Substitutions in a minibinder against a response regulator

The target is a response regulator.

Target sequence: MSEDAQDVVLIVEDDESIMFVLGEYLAGLGYRVLKAIDGEQAFEILATKPHLDLMVTDYRLPGGISGVQIAEPAIKLRPELKVIFISGYPQEILDCHSPITRNAPILAKPFDLDTLQEHIQRLLA

Starting binder sequence: SSARAKLNLIKKIIRMREAGEISREQFDRRIAYLRLMLKRGRKGGFSREERRLIREARRRMRQQ

Folding the sequences together gives this model.
């Protein structure tokens, strides 16, 4: 019955190898994956108003854009949207005072794929 | 399953390299990053089967 109802994940990641590995892993688990290499692409995808259950985003993105700056307006339009942050320097997220970063999992790079899956399952349960 | 998804990902990286869709450098980078992402899920990253597949693919790459 729910076989046609795929959970949809937007990945925001500028590194090609990380994007490939993460995208293929999540697709292999049965998720529909949308991909954005920077904030501009992320905003373009979000503007088409697709169904979206989860955003997995780098905290730091090209052009000085943070993942929080993408997630905040996205959650305003989609209050049920879940977010996971990925960071190579997690101290910068701990210094962020946004309500979003207090409630979202933060995964330090390199992060474990099983740990990611556990967070996704918990958030989308 | 997560284990099946990881195995299929390794197979896809190998297939893409053998088809010439990615360079040897891209192959190595994807495999290296994937290994790092498996550390906490398993001791030493790749399973025995996964290591065998990667070694065999690299051996074939040296023969070309």
């Amino acid at each position: 019955m729910s076989e046609d109802a795929q959970d949809v994940v937007l990945i925001v990641e500028d590194d090609e190898s990380i994007m490939f590995v993460l995208g293929e892993y999540l697709a292999g688990l049965g998720y529909r994956v949308l991909k954005a290499i920077d904030g501009e692409q992320a905003f373009e995808i979000l503007a088409t108003k697709p169904h979206l259950d989860l955003m997995v985003t780098d905290y730091r993105l090209p052009g000085g854009i943070s993942g929080v700056q993408i997630a905040e307006p996205a959650i305003k339009l989609r209050p049920e949207l879940k977010v996971i942050f990925i960071s190579g320097y997690p101290q910068e997220i701990l210094d962020c005072h946004s309500p979003i970063t207090r409630n979202a999992p933060i995964l330090a790079k390199p992060f474990d794929l099983d740990t990611l899956q556990e967070h996704i399952q918990r958030l989308l349960a | 399953s997560s284990a099946r998804a990881k195995l299929n990902l390794i197979k896809k990286i190998i297939r893409m390299r053998e088809a010439g869709e990615i360079s040897r450098e891209q192959f190595d980078r994807r495999i290296a990053y994937l290994r790092l992402m498996l550390k906490r899920g398993r001791k030493g990253g790749f399973s025995r089967e996964e290591r065998r597949l990667i070694r065999e693919a690299r051996r074939r790459m040296r023969q070309q």

All structures and binding effects here are computed predictions, so experiments might show something different.

Problem: Each step alters the template, the best design so far, beginning with the starting binder. What does valine in place of Ala5, in the first helix, do?

Solution: Predicted binding is improved, and Val5 enters the template. Alanine lies against the target's Tyr25, Gly28 and Leu29, while valine keeps Tyr25 and Gly28. Since glycine has no side chain, the larger valine may fill the space over Gly28 more snugly.

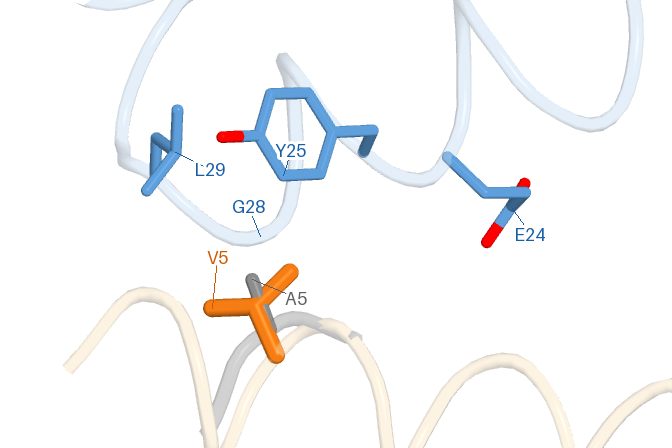
Valine (orange) in place of binder Ala5 (gray), with target Glu24, Tyr25, Gly28 and Leu29 (blue). These views use one predicted model apiece and draw its polar contacts as dashes; the text counts only contacts that most of the models share.

Problem: How does phenylalanine in place of Met37, in the binder's second helix, fare?

Solution: It reduces predicted binding, so methionine stays. Both residues meet the target's Ile18, Val21, Phe111 and Leu113 and share a backbone-to-backbone hydrogen bond with Leu113. These contacts do not explain the loss, though a rigid ring may fit less well than a flexible chain.

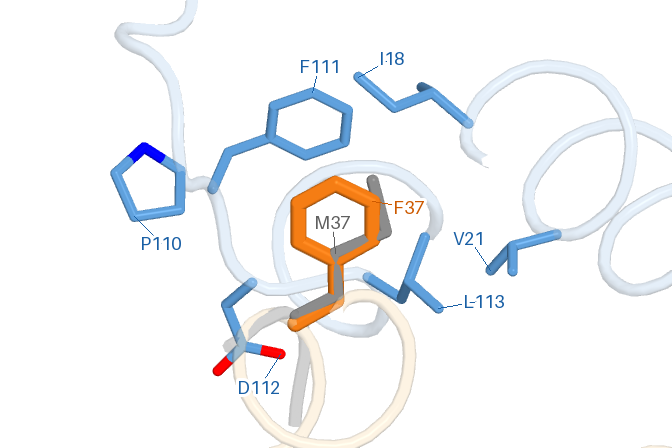
Phenylalanine in place of binder Met37, with target Ile18, Val21, Phe111 and Leu113.

Problem: What follows from alanine in place of Lys12, in the binder's first helix?

Solution: Predicted binding is reduced, and the template keeps lysine. Lys12 rests on the target's Phe20 and Glu24 and forms a salt bridge with the latter. Alanine makes no lasting contact, probably because it lacks both reach and charge.

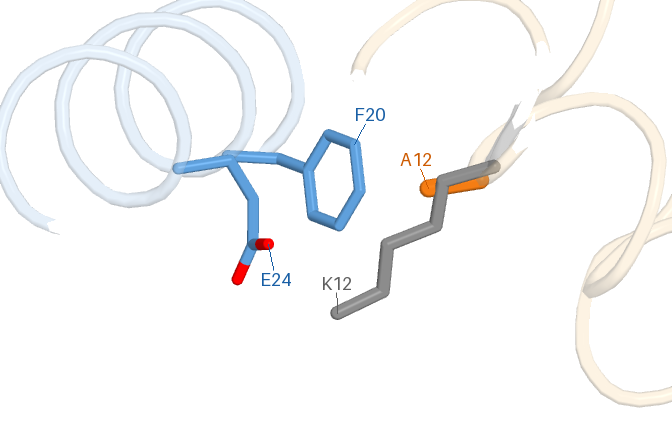
Alanine in place of binder Lys12, with target Phe20 and Glu24.

Problem: In the same helix, what is the effect of glutamate in place of Leu9?

Solution: Modelled binding is greatly reduced, so leucine remains. Leu9 covers the target's Phe20, Val21 and Glu24. Glutamate loses Phe20 and Val21, touching Glu24 and Tyr25 and hydrogen bonding to the Tyr25 backbone. That bond seems poor compensation for losing nonpolar packing and bringing like charges together.

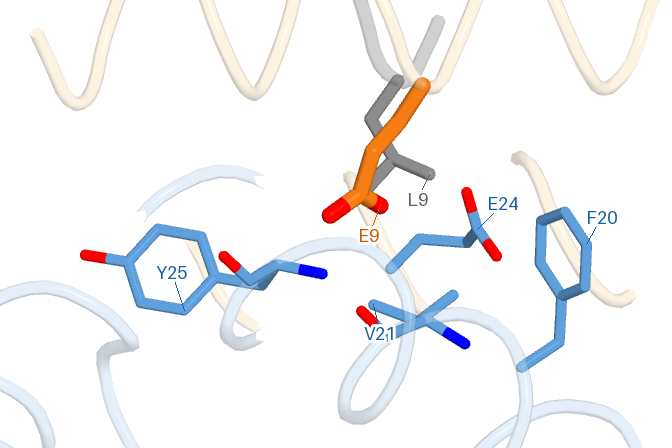
Glutamate in place of binder Leu9, with target Phe20, Val21, Glu24 and Tyr25.

Problem: What happens with alanine in place of Leu36, in the binder's second helix?

Solution: Predicted binding is essentially unchanged, and the substitution is not kept. Either side chain touches the target's Pro110, suggesting that leucine's extra bulk adds little.

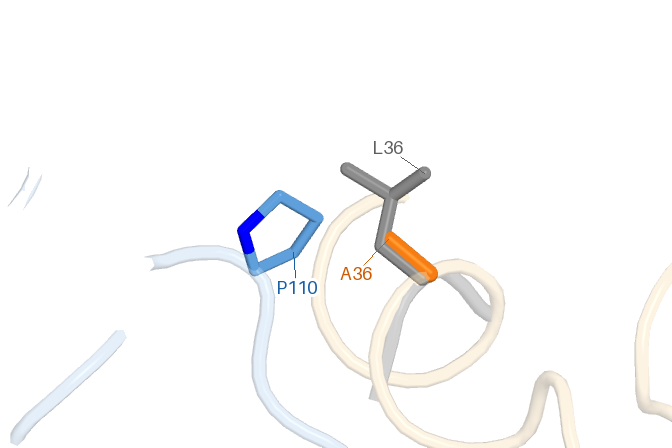
Alanine in place of binder Leu36, with target Pro110.

Problem: How does the template respond to serine in place of Val5, in its first helix?

Solution: Predicted binding is sharply reduced, and valine is retained. Valine sits against the target's Tyr25 and Gly28, whereas serine touches Tyr25 and hydrogen bonds to the Gly28 backbone. Together with valine's advantage over alanine, this suggests that nonpolar bulk matters more here than a polar bond.

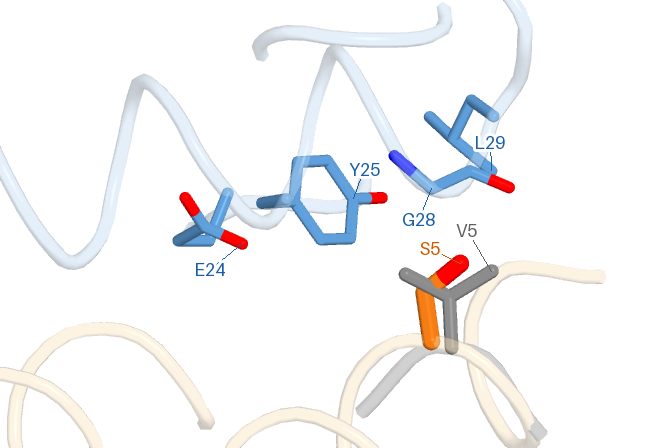
Serine in place of binder Val5, with target Glu24, Tyr25, Gly28 and Leu29.

Problem: What does lysine in place of the binder's Leu9 do?

Solution: This step greatly reduces predicted binding and is dropped. Where leucine lay on the target's Phe20, Val21 and Glu24, lysine leaves the binder without a reliable placement. A positive charge could in principle pair with Glu24, but this mostly nonpolar patch appears to suit neither sign of charge.

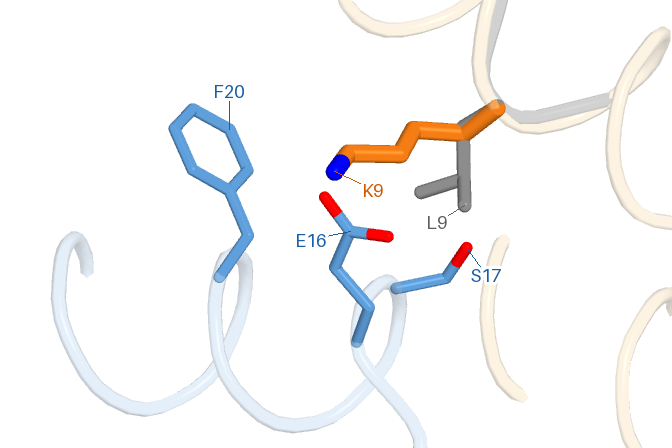
Lysine in place of binder Leu9, with the old binder laid onto the new pose and target Glu16, Ser17 and Phe20 shown.

Problem: And tyrosine in place of Leu9?

Solution: Predicted binding is again greatly reduced, so Leu9 stays. The binder's position becomes uncertain, leaving no trustworthy contacts to compare with leucine's. Tyrosine is uncharged, so size, shape or its polar hydroxyl probably counts against it beside the target's Phe20 and Val21.

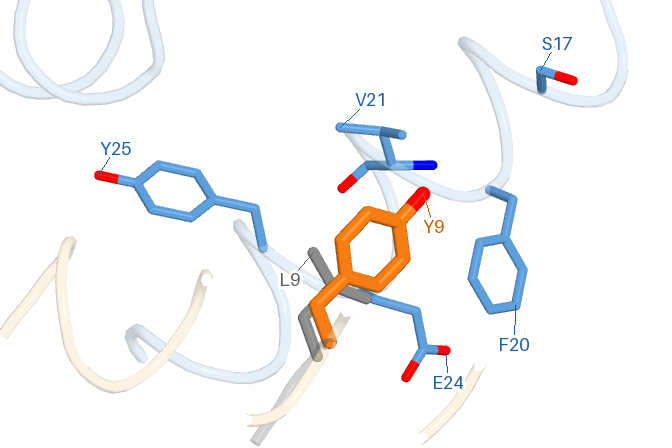
Tyrosine in place of binder Leu9, with target Ser17, Phe20, Val21, Glu24 and Tyr25.

Problem: What comes of glutamine in place of Leu38, in a binder loop?

Solution: It improves predicted binding and joins the template. Leucine only grazes the target's Asp112 and Leu113, and glutamine only grazes Asp112. Elsewhere, binder Ser2 gains packing against target Tyr25. A polar side chain may suit this peripheral position, but the contacts do not clearly explain the gain.

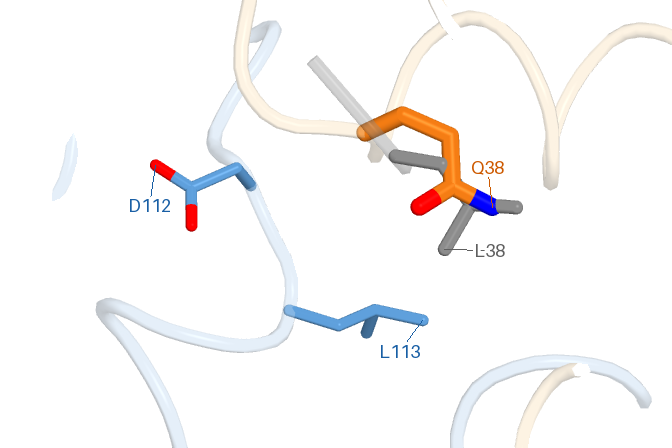
Glutamine in place of binder Leu38, with target Asp112 and Leu113.

Problem: With Gln38 in the template, what does alanine in place of Leu36 do?

Solution: Predicted binding stays about the same, and leucine is kept. Leu36 now just brushes the target's Pro110 and Phe111, while alanine settles against Pro110. That contact seems to carry little weight in either template.

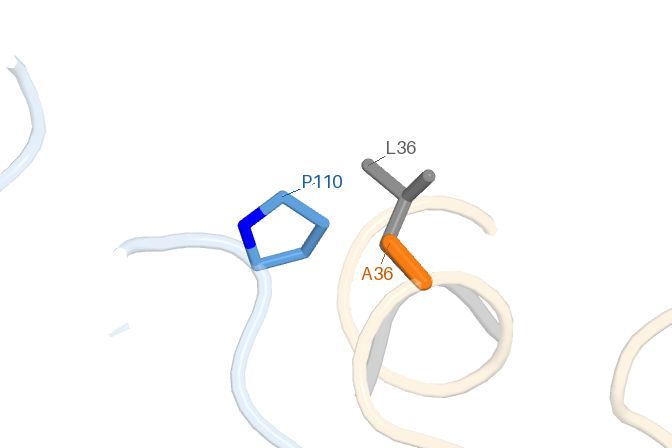
Alanine in place of binder Leu36, with target Pro110.

Problem: What is the effect of aspartate in place of Tyr33, in the binder's second helix?

Solution: Predicted binding is improved, and Asp33 is carried forward. Tyrosine lies across the target's Asp15, Ser17 and Ile18 and hydrogen bonds to Asp15. Aspartate instead hydrogen bonds to Ser17, although it sits near the like charge of Asp15. Binder Arg29 and Arg30 also gain backbone hydrogen bonds with target Ser17, and binder Met37 picks up packing on target Val21. The smaller residue may let the helix seat more closely, outweighing the repulsion.

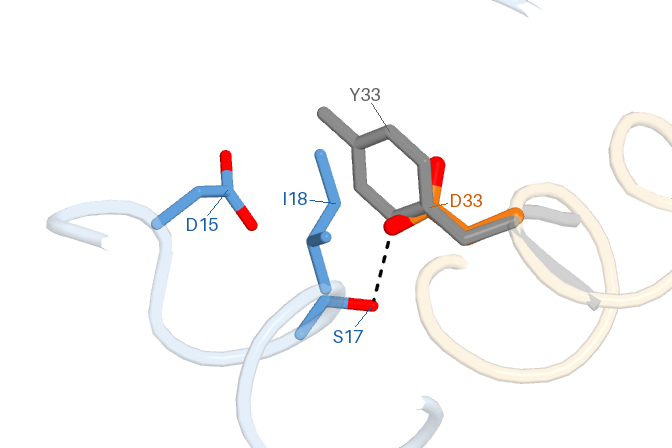
Aspartate in place of binder Tyr33, with target Asp15, Ser17 and Ile18.

Problem: One position along that helix, how does glutamate in place of Leu34 fare?

Solution: A large reduction in predicted binding leaves the template as it was. Leucine presses on the target's Val21, but with glutamate no dependable arrangement emerges. Burying a charge against valine is a likely cost.

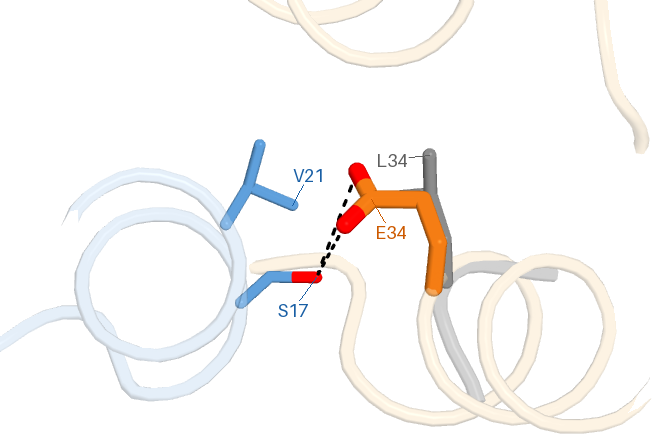
Glutamate in place of binder Leu34, with the old binder laid onto the new pose and target Ser17 and Val21 shown.

Problem: What happens with phenylalanine in place of Lys12, in the binder's first helix?

Solution: Predicted binding is greatly reduced, so lysine stays. Lys12 lies along the target's Glu24 and pairs with its charge, whereas the phenylalanine variant cannot be placed with confidence. The ring cannot form a salt bridge, and its bulk may add a penalty that alanine avoids.

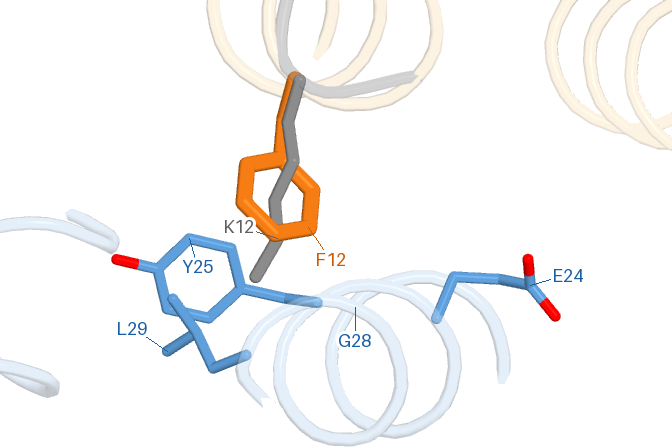
Phenylalanine in place of binder Lys12, with the old binder laid onto the new pose and target Glu24, Tyr25, Gly28 and Leu29 shown.

Problem: What about asparagine in place of Lys12?

Solution: This substitution reduces predicted binding and is set aside. A hydrogen bond to the target's Glu24 replaces the salt bridge and packing. Binder Leu36 and Met37 gain contacts with target Pro110 and Phe111, respectively, but these apparently cannot make up for the loss of a long, positive side chain.

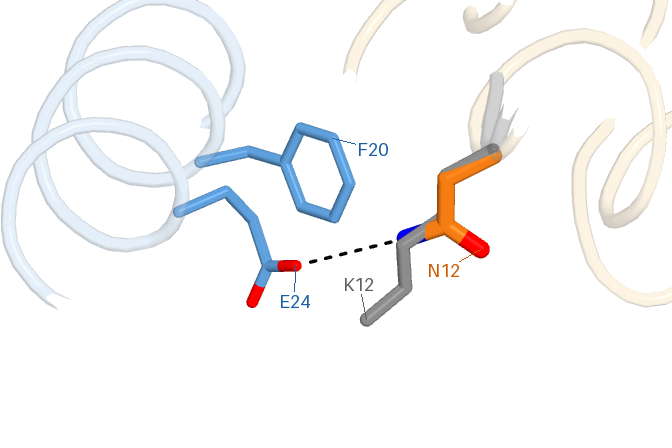
Asparagine in place of binder Lys12, with target Phe20 and Glu24.

Problem: What does serine in place of Ala19, in the binder's first helix, do?

Solution: Predicted binding is about level, and the template keeps alanine. Neither residue holds a consistent contact with the target, which probably explains why the added hydroxyl matters so little.

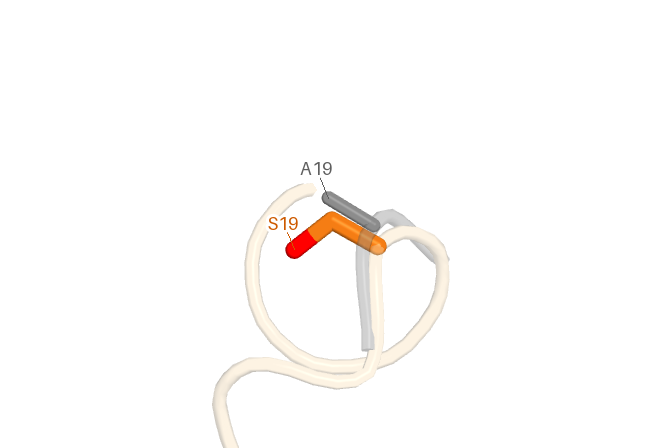
Serine in place of binder Ala19, with no target residue near enough to be drawn.

Problem: How does valine in place of Leu36, in the binder's second helix, compare?

Solution: It leaves predicted binding practically unchanged and is not adopted. Leucine skims the target's Pro110 and Phe111, while valine rests on Pro110. As with alanine, the size of the nonpolar side chain seems unimportant here.

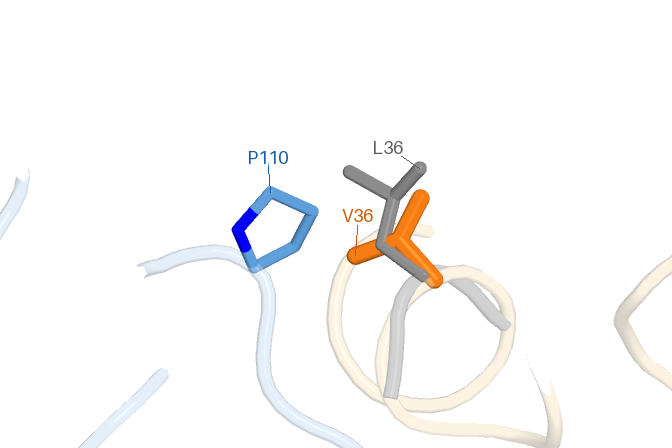
Valine in place of binder Leu36, with target Pro110.

Problem: What follows from arginine in place of the binder's neighbouring Met37?

Solution: Predicted binding is strongly reduced, and methionine remains. Arginine keeps the contacts with the target's Ile18 and Leu113, including the backbone hydrogen bond, but trades Val21 for Phe111. Although flexible like methionine, it probably pays for bringing a charge into nonpolar surroundings.

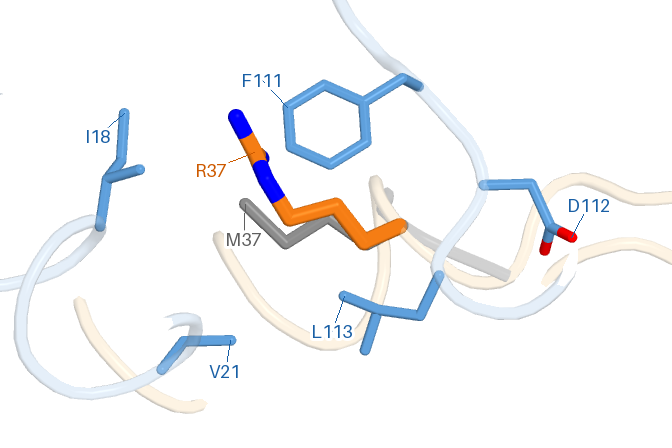
Arginine in place of binder Met37, with target Ile18, Val21, Phe111, Asp112 and Leu113.

The best design of the series has valine in place of Ala5, aspartate in place of Tyr33 and glutamine in place of Leu38. Its predicted binding is greatly improved over the start, and its interface is modelled with confidence.

Final binder sequence: SSARVKLNLIKKIIRMREAGEISREQFDRRIADLRLMQKRGRKGGFSREERRLIREARRRMRQQ

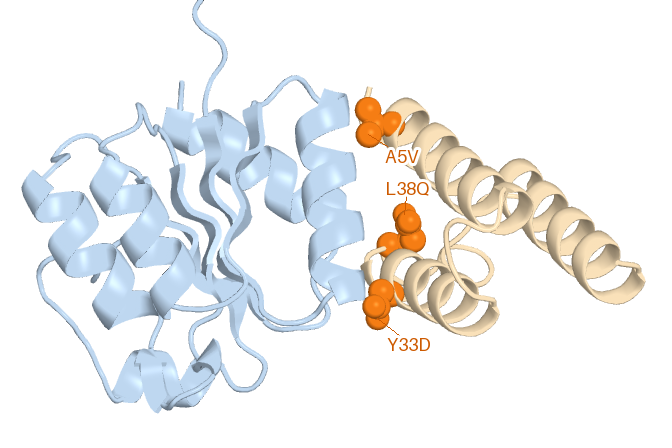
The whole final complex, with the target pale blue, the binder pale orange and side chains that differ from the start as orange spheres.

The predictions favor well-fitting nonpolar side chains at the heart of the interface: binder Val5 against target Tyr25 and Gly28, binder Leu9 against target Phe20 and Val21, binder Leu34 against target Val21, and binder Met37 among target Ile18, Val21 and Leu113. Around these, they favor a long, positive residue at binder position 12 for target Glu24, aspartate at 33 for target Ser17, and glutamine over leucine at 38.

Other modelled contacts are untested by substitution. Binder Ile13 and Met16 cover target Phe20, binder Ser2 hydrogen bonds to target Tyr25 and Asp114, and binder Lys6 and Arg30 form salt bridges with target Asp114 and Glu16, respectively.

Binder positions 19 and 36 tolerate the substitutions tried. The predictions disfavor charged residues at 9, glutamate at 34, arginine at 37, the aromatic rings tried at 9, 12 and 37, serine at 5, and giving up the salt bridge at 12.